Antibody mutations against a Prevotellaceae DUF3887 domain-containing protein

This site asks a binder to cover greasy and aromatic side chains while accommodating the charges of both signs around them. The target is a DUF3887 domain-containing protein from Prevotellaceae, and the binder is an antibody Fv. All structures and binding effects described here come from prediction, and none was measured.

Target sequence: MIELKHKKYIIGIVLFSALFMGCGQDHQARSLIKDFVKSDMSIEDFDILQWSDIQSAHFVSDSIIQVMRQRAVECRQVKPSTKYHQRTDDLKFIHVKYVTHKDTVKQTFYLDDAMTGIVSFKTD

Starting design: VH: EVQLVESGGGLIQPGGSLRLSCAASGLTLSKYQISWVRQAPGKGLEWVSVLVTSGSTYYAGSVKGRFTISRDNSKNTLYLQMNSLRAEDTAVYYCARFDRSTGPDVWGQGTTVTVSS VL: DIQMTQSPSSLSASVGDRVTITCRASQSIGFNLNWYQQKPGKAPKLLIYAASLLFSGVPSRFSGSGSGTDFTLTISSLQPEDFATYYCQQLLSSTSWTFGPGTKVDIK

A model of the two together, with the target as the first chain:
Amino acid sequence: MIELKHKKYIIGIVLFSALFMGCGQDHQARSLIKDFVKSDMSIEDFDILQWSDIQSAHFVSDSIIQVMRQRAVECRQVKPSTKYHQRTDDLKFIHVKYVTHKDTVKQTFYLDDAMTGIVSFKTD
Amino acid sequence: EVQLVESGGGLIQPGGSLRLSCAASGLTLSKYQISWVRQAPGKGLEWVSVLVTSGSTYYAGSVKGRFTISRDNSKNTLYLQMNSLRAEDTAVYYCARFDRSTGPDVWGQGTTVTVSS
Amino acid sequence: DIQMTQSPSSLSASVGDRVTITCRASQSIGFNLNWYQQKPGKAPKLLIYAASLLFSGVPSRFSGSGSGTDFTLTISSLQPEDFATYYCQQLLSSTSWTFGPGTKVDIK
């Protein structure tokens, strides 16, 4: 009885850990982006139409990140005071398509390699 | 002075194997993303492979499964193991450093690989 | 994949001429574009990064412009040492570099 319950816990822990690692990273990245769109871009109402798979970006230079951040301010997509996460050498990126009122928006978001914060974004 | 020097090129028959080396001086290879780029005779530049600072490797579709990029930190040397070589692999092979600020800023002089019967 | 094209494929010009080379990306790459010079038998050299920024040691007669899909490399007054092939390269793609096919500049 106890050994059977322990085996079920071990199986459940392994399956949960595998699911948590895969689903957790996608969910974490998507949640960070939705929070950024809501808070930093001040878009309260939007509906996600599509997410891409999460991919690695190896060739995004510091100067390109600075250009993306500056462009976002120039286009009034974010405030000049917007805080971004510090970059890592490698980045993760994800494409998102969402709708606001009448407008469909396509954007690419770059995150640190561990997907703990938004490093930059661009409108496609 | 920062230098990358490729070696190990030569003449090989189709189906053969060859290992290229890229020796670095004036920089620590493990601190940079380093790529292999090739140029077929009379043709443009084609990216082949990258080894990133985390140790992950990525390949162009035309070489995936046949080529392996690796690094020996003690020798400060990057390698490209090329297996199942084909005539279309004939090219000058360069290694190039990706600088985080500017991109690919340091290139070696290249080593020539000829795959011919 | 992001495809890169260049125009013209080759040109002939005299010393002192203004030379303009264009590069087009199949989708927007923002400012993620580099320009390289390659002389026969030599490795490529970085000229311009982030579409318009001059790399260290590159003469000021070289300039880059553009964003999105359309980019231009300009040599304001061609010098004899500028005989070369020029490549654009996109750096936006996740795991690869894509080069344009090149523009050969011959001296008349």

Numbering runs sequentially along each chain, without an antibody scheme. At the start, both antibody chains surrounded the target loop bearing H58 and F59. The light chain also lay against the target helix carrying I64 and V67, while heavy-chain R100 formed salt bridges with target D62 and D89. This design served as the first lead.

Design 1. The predicted effect of heavy-chain Q33R+Y58S+F98H was weaker binding. Heavy-chain Q33 and Y58 had packed against and hydrogen-bonded to target H58, while F98 lay against target F59. The variant could not be placed reliably, and the loss cannot be assigned to one mutation.

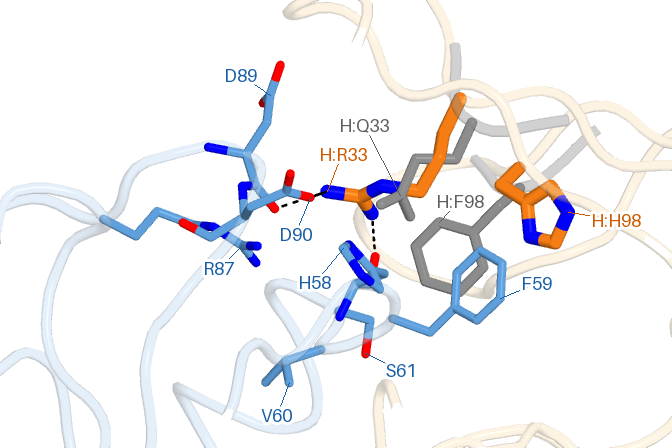
Heavy-chain Q33R and F98H near target H58 and F59, with old side chains gray, new ones orange and target residues blue. These views use one predicted model apiece and draw its polar contacts as dashes; some don't hold up in repeat predictions, and the text doesn't count them.

Design 2. As modelled, the heavy-chain S54K variant looked like neither a better nor a worse binder than the current lead. The serine only grazed target D90. Lysine could in principle pair with that acid, but the pose was too uncertain to show it.

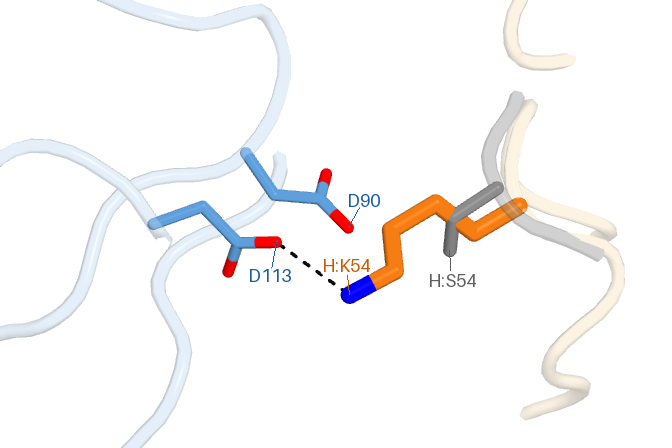
Heavy-chain S54K with target D90 and D113.

Design 3. With heavy-chain Y58N, binding was expected to decrease relative to the current lead. Tyrosine had offered target H58 both a ring and a hydrogen bond. No dependable pose emerged, but the shorter asparagine probably could not replace that packing surface.

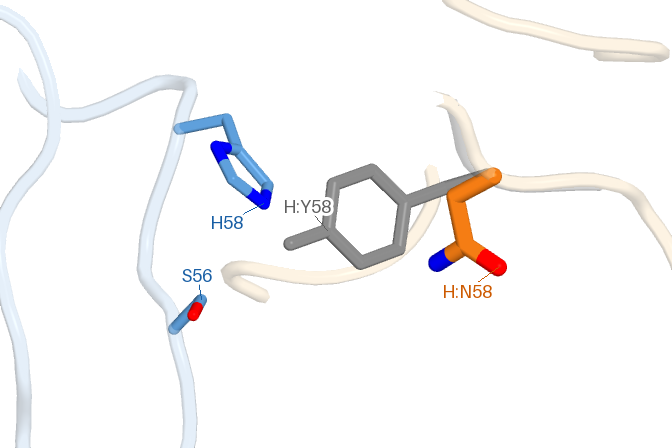
Heavy-chain Y58N, overlaid on the earlier pose, with target S56 and H58.

Design 4. Against the current lead, heavy-chain S35R+T53L with light-chain L91P lost on predicted binding. Heavy-chain S35 and light-chain L91 had skimmed target F59, and heavy-chain T53 had skimmed target D89. Crowding by arginine or a backbone constraint from proline could be responsible, but the uncertain structure left this open.

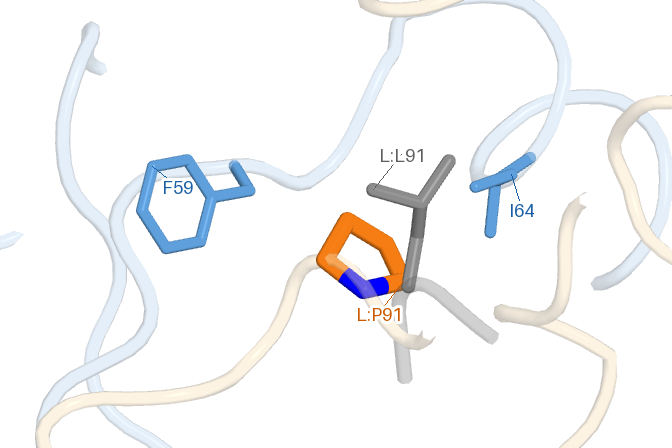
Light-chain L91P with target F59 and I64.

Design 5. Heavy-chain V52F was predicted to weaken binding. Valine had packed against target H58, and the larger ring may not have fitted there, although no trustworthy pose was available to confirm this.

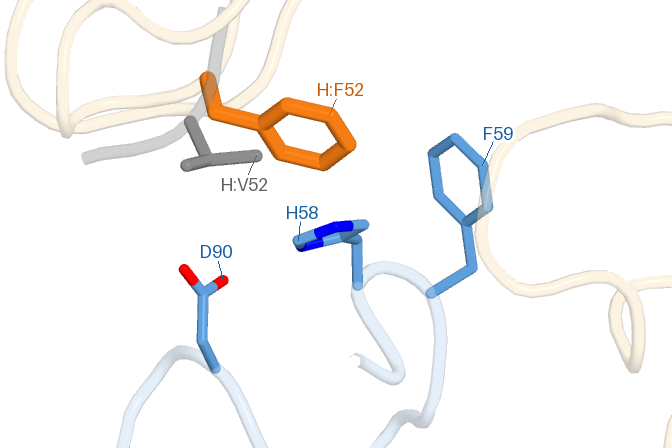
Heavy-chain V52F with target H58, F59 and D90.

Design 6. In the prediction, the light-chain S93I variant looked about as good a binder as the current lead. Serine had only brushed target F59, whereas isoleucine packed against target F93. The added nonpolar contact was apparently not enough to matter.

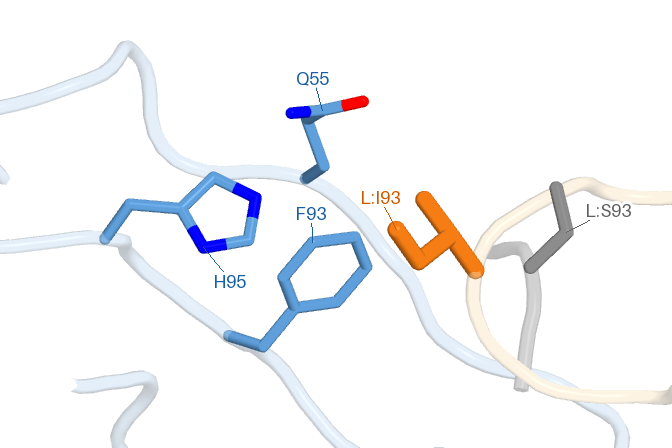
Light-chain S93I with target Q55, F93 and H95.

Design 7. With heavy-chain S101T and light-chain N32D+L53S, binding was expected to stay level. Threonine kept the backbone hydrogen bond to target S63, and aspartate still packed against target I64. Light-chain position 53 lost its faint touch on target S63, and heavy-chain Y58 lost its hydrogen bond to target H58, suggesting that this bond was dispensable.

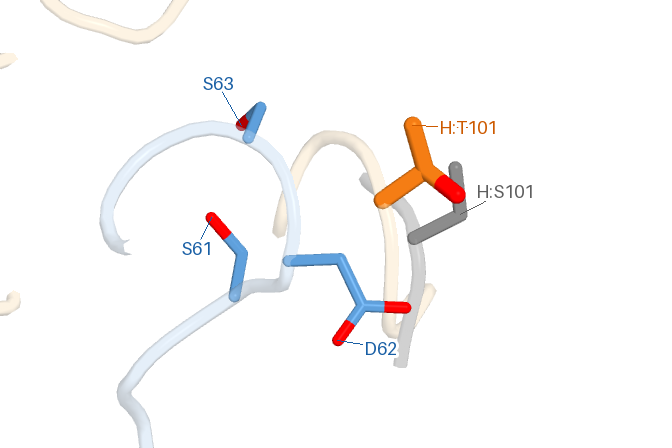
Heavy-chain S101T with target S61, D62 and S63.

Design 8. Heavy-chain F98L with light-chain F31W lost to the current lead on computed binding. The phenylalanines had rested on target F59 and V67, respectively. Both replacements were hydrophobic, so shape may have been the problem, but the pose was unreliable and neither was tested alone.

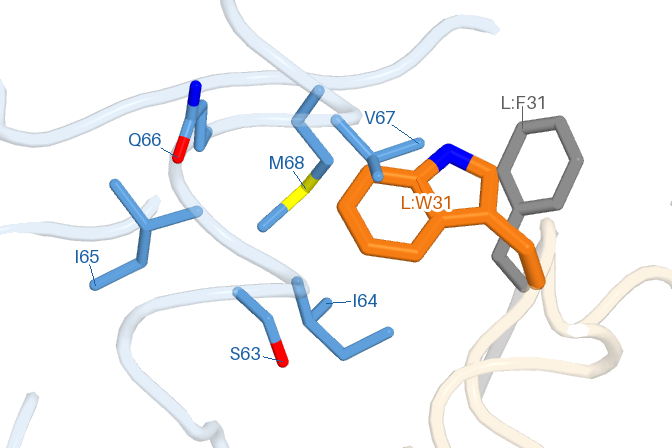
Light-chain F31W, overlaid on the earlier pose, with target I64, V67 and M68.

Design 9. Light-chain W97N was predicted to leave binding neither stronger nor weaker. Asparagine packed against target F59, as tryptophan had. Heavy-chain T53 gained packing on target D89, while heavy-chain Y58 lost its hydrogen bond to target H58. The starting design remained the current lead.

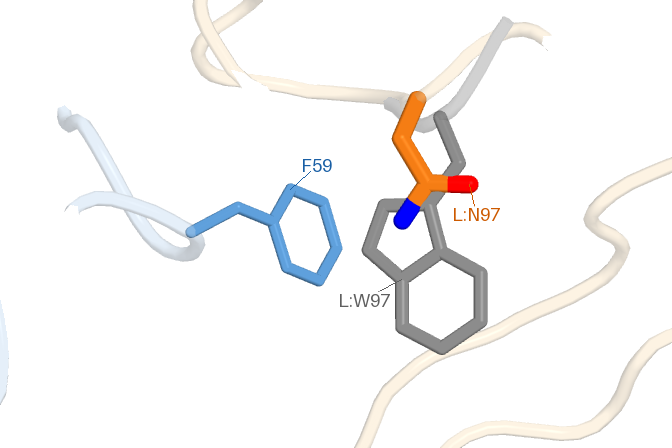
Light-chain W97N with target F59.

Design 10. As modelled, the light-chain F31Y+S93D variant looked like a better binder and became the current lead. Tyrosine kept phenylalanine's packing on target V67 and also reached target R71, with packing and a hydrogen bond. Aspartate traded serine's slight contact with target F59 for packing on target F93 and Y110 and a hydrogen bond to Y110. Both mutations found polar partners beside nonpolar surface, and either could explain the gain.

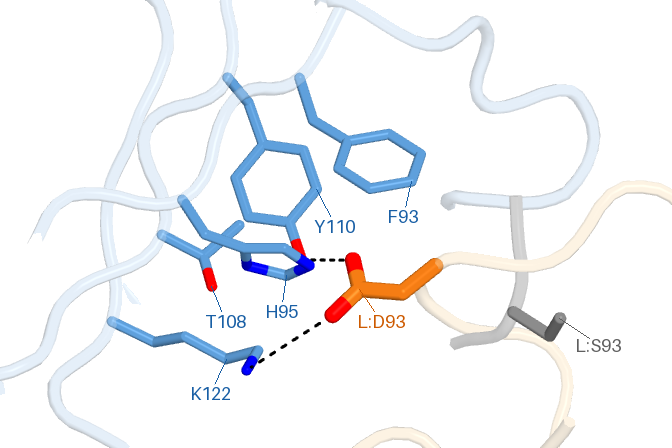
Light-chain S93D with target F93, Y110 and K122.

Design 11. With light-chain W97L, binding was expected to fall below that of the current lead. Leucine still packed against target F59, and heavy-chain W47 joined it, but heavy-chain S101 lost a backbone hydrogen bond to target S63. Asparagine had been tolerated here in the earlier lead, so lost bulk alone is a poor explanation.

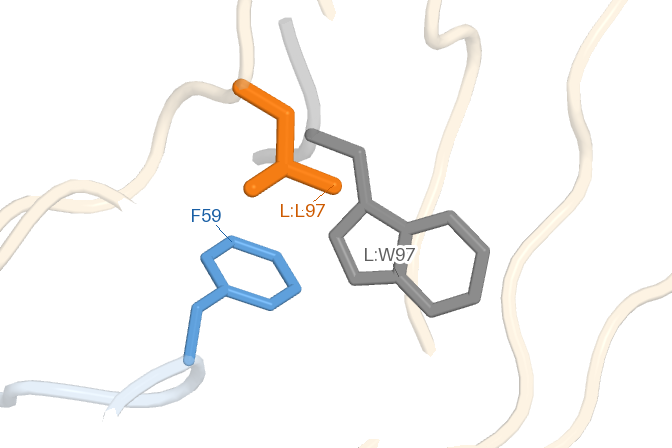
Light-chain W97L with target F59.

Design 12. Against the current lead, heavy-chain S35P with light-chain D93G+S94P lost heavily on predicted binding. Both serines had lightly touched the target's H58–F59 loop, and glycine removed the side chain that had engaged target F93 and Y110. The prolines and glycine may also have reshaped the binder's backbone, though no reliable pose was obtained.

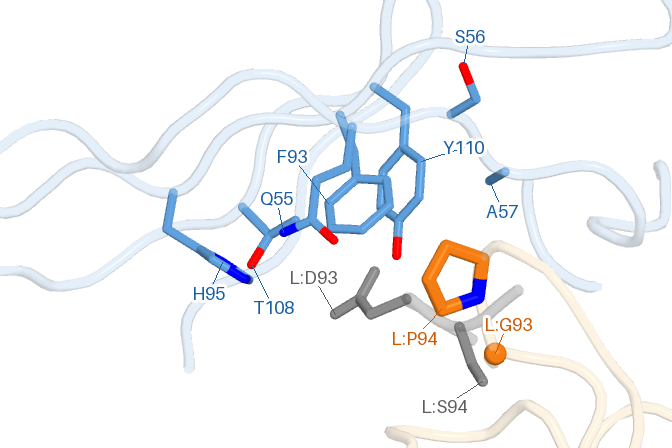
Light-chain D93G+S94P with target Q55, F93 and Y110.

Design 13. The predicted effect of light-chain Y31R was weaker binding. Tyrosine had engaged target V67 and R71, but arginine made no lasting contact, perhaps because R71 repelled it. The binder shifted, gaining heavy-chain packing on target H58, F59 and D90 while losing packing on target S61 and hydrogen bonds to target S63.

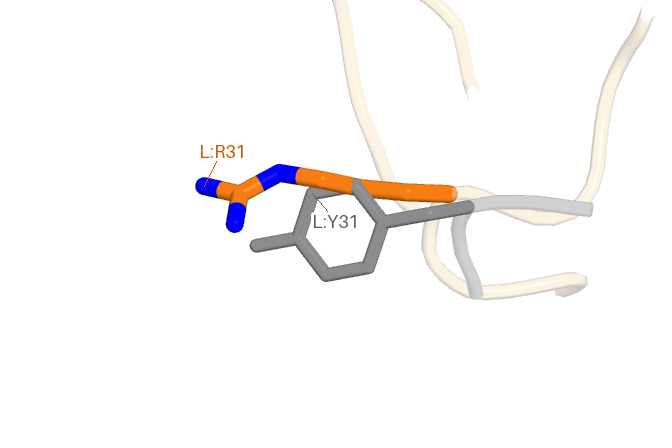
Light-chain Y31R, with the old binder overlaid on the new pose and no target residue close enough to draw.

Design 14. In the prediction, the variant carrying the framework mutation light-chain Y49I looked like a better binder, and it became the current lead. Tyrosine had packed against target S63, which isoleucine hardly reached. However, light-chain Y31, A50 and L53 gained packing on target M68, V67 and S63, respectively. Removing the ring may have let these neighbors settle against the helix.

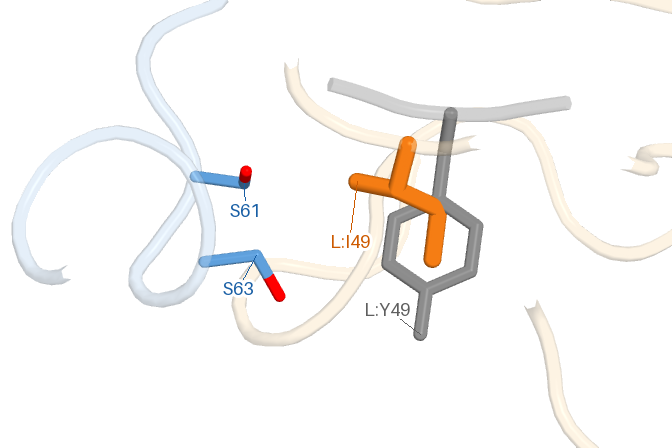
Light-chain Y49I with target S61 and S63.

Design 15. With heavy-chain V52L+S101F+T102Q, binding was expected to decrease. Leucine kept the contact with target H58, phenylalanine kept the backbone bonds to target S63 and added packing on target D62, and glutamine stayed marginal. Heavy-chain Q33 lost its packing on target H58, but the contacts did not clearly explain the decline.

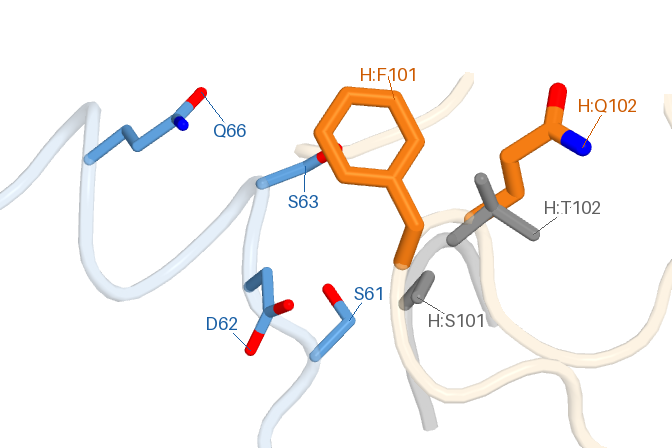
Heavy-chain S101F+T102Q with target S61, D62 and S63.

Design 16. Against the current lead, heavy-chain Q33T with light-chain N32Q+L92D won on computed binding by a wide margin. Threonine exchanged glutamine's packing and hydrogen bond at target H58 for packing on target F59, which heavy-chain V52 now also reached. Light-chain Q32 kept the contact with target I64. Aspartate formed a salt bridge with target K122, which leucine had only grazed. Charge pairing and fuller enclosure of F59 are both plausible causes, and no variant separated them. All three mutations were kept.

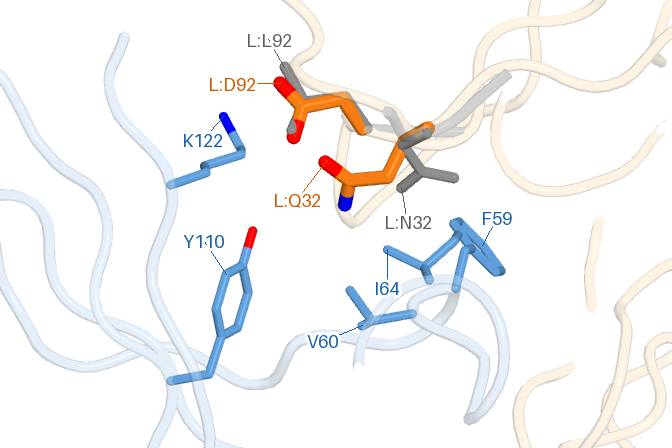
Light-chain N32Q+L92D with target I64, Y110 and K122.

Design 16 was the best overall, with a confidently modelled interface and predicted binding far stronger than at the start. It carried heavy-chain Q33T and light-chain F31Y+N32Q+Y49I+L92D+S93D.

Final design: VH: EVQLVESGGGLIQPGGSLRLSCAASGLTLSKYTISWVRQAPGKGLEWVSVLVTSGSTYYAGSVKGRFTISRDNSKNTLYLQMNSLRAEDTAVYYCARFDRSTGPDVWGQGTTVTVSS VL: DIQMTQSPSSLSASVGDRVTITCRASQSIGYQLNWYQQKPGKAPKLLIIAASLLFSGVPSRFSGSGSGTDFTLTISSLQPEDFATYYCQQLDDSTSWTFGPGTKVDIK

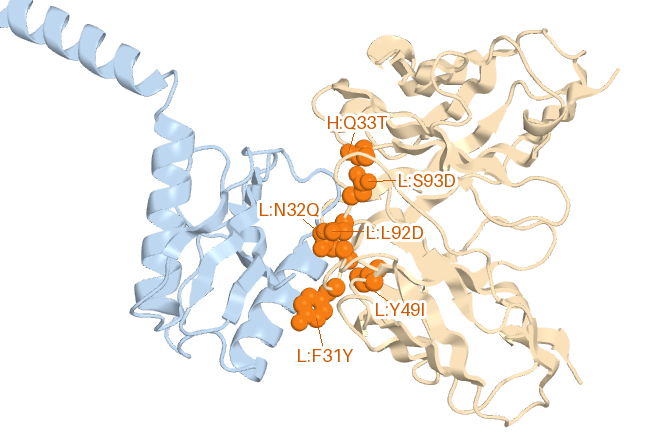
The final complex, with the target pale blue, the binder pale orange and the side chains that differ from the start as orange spheres.

The predictions favor enclosing target F59 with aromatic and compact side chains: heavy-chain T33, V50, V52 and F98, and light-chain L91 and W97. Beside it, target H58 suits a tyrosine at heavy-chain 58 and a valine at heavy-chain 52. Along the target helix, they favor tyrosine at light-chain 31, spanning V67, M68 and R71, and isoleucine over tyrosine at light-chain 49. Heavy-chain S101 holds target S63 through backbone hydrogen bonds.

The favored charges are complementary, with heavy-chain R100 against target D62 and D89, and light-chain D92 against target K122. The case for light-chain D93 is less certain, since its contacts were absent from the final interface.

The predictions argue against arginine at light-chain 31, leucine at light-chain 97, phenylalanine at heavy-chain 52 and asparagine at heavy-chain 58. Prolines near target F59 and replacements of heavy-chain F98 also deserve caution, although these were tested only alongside other mutations.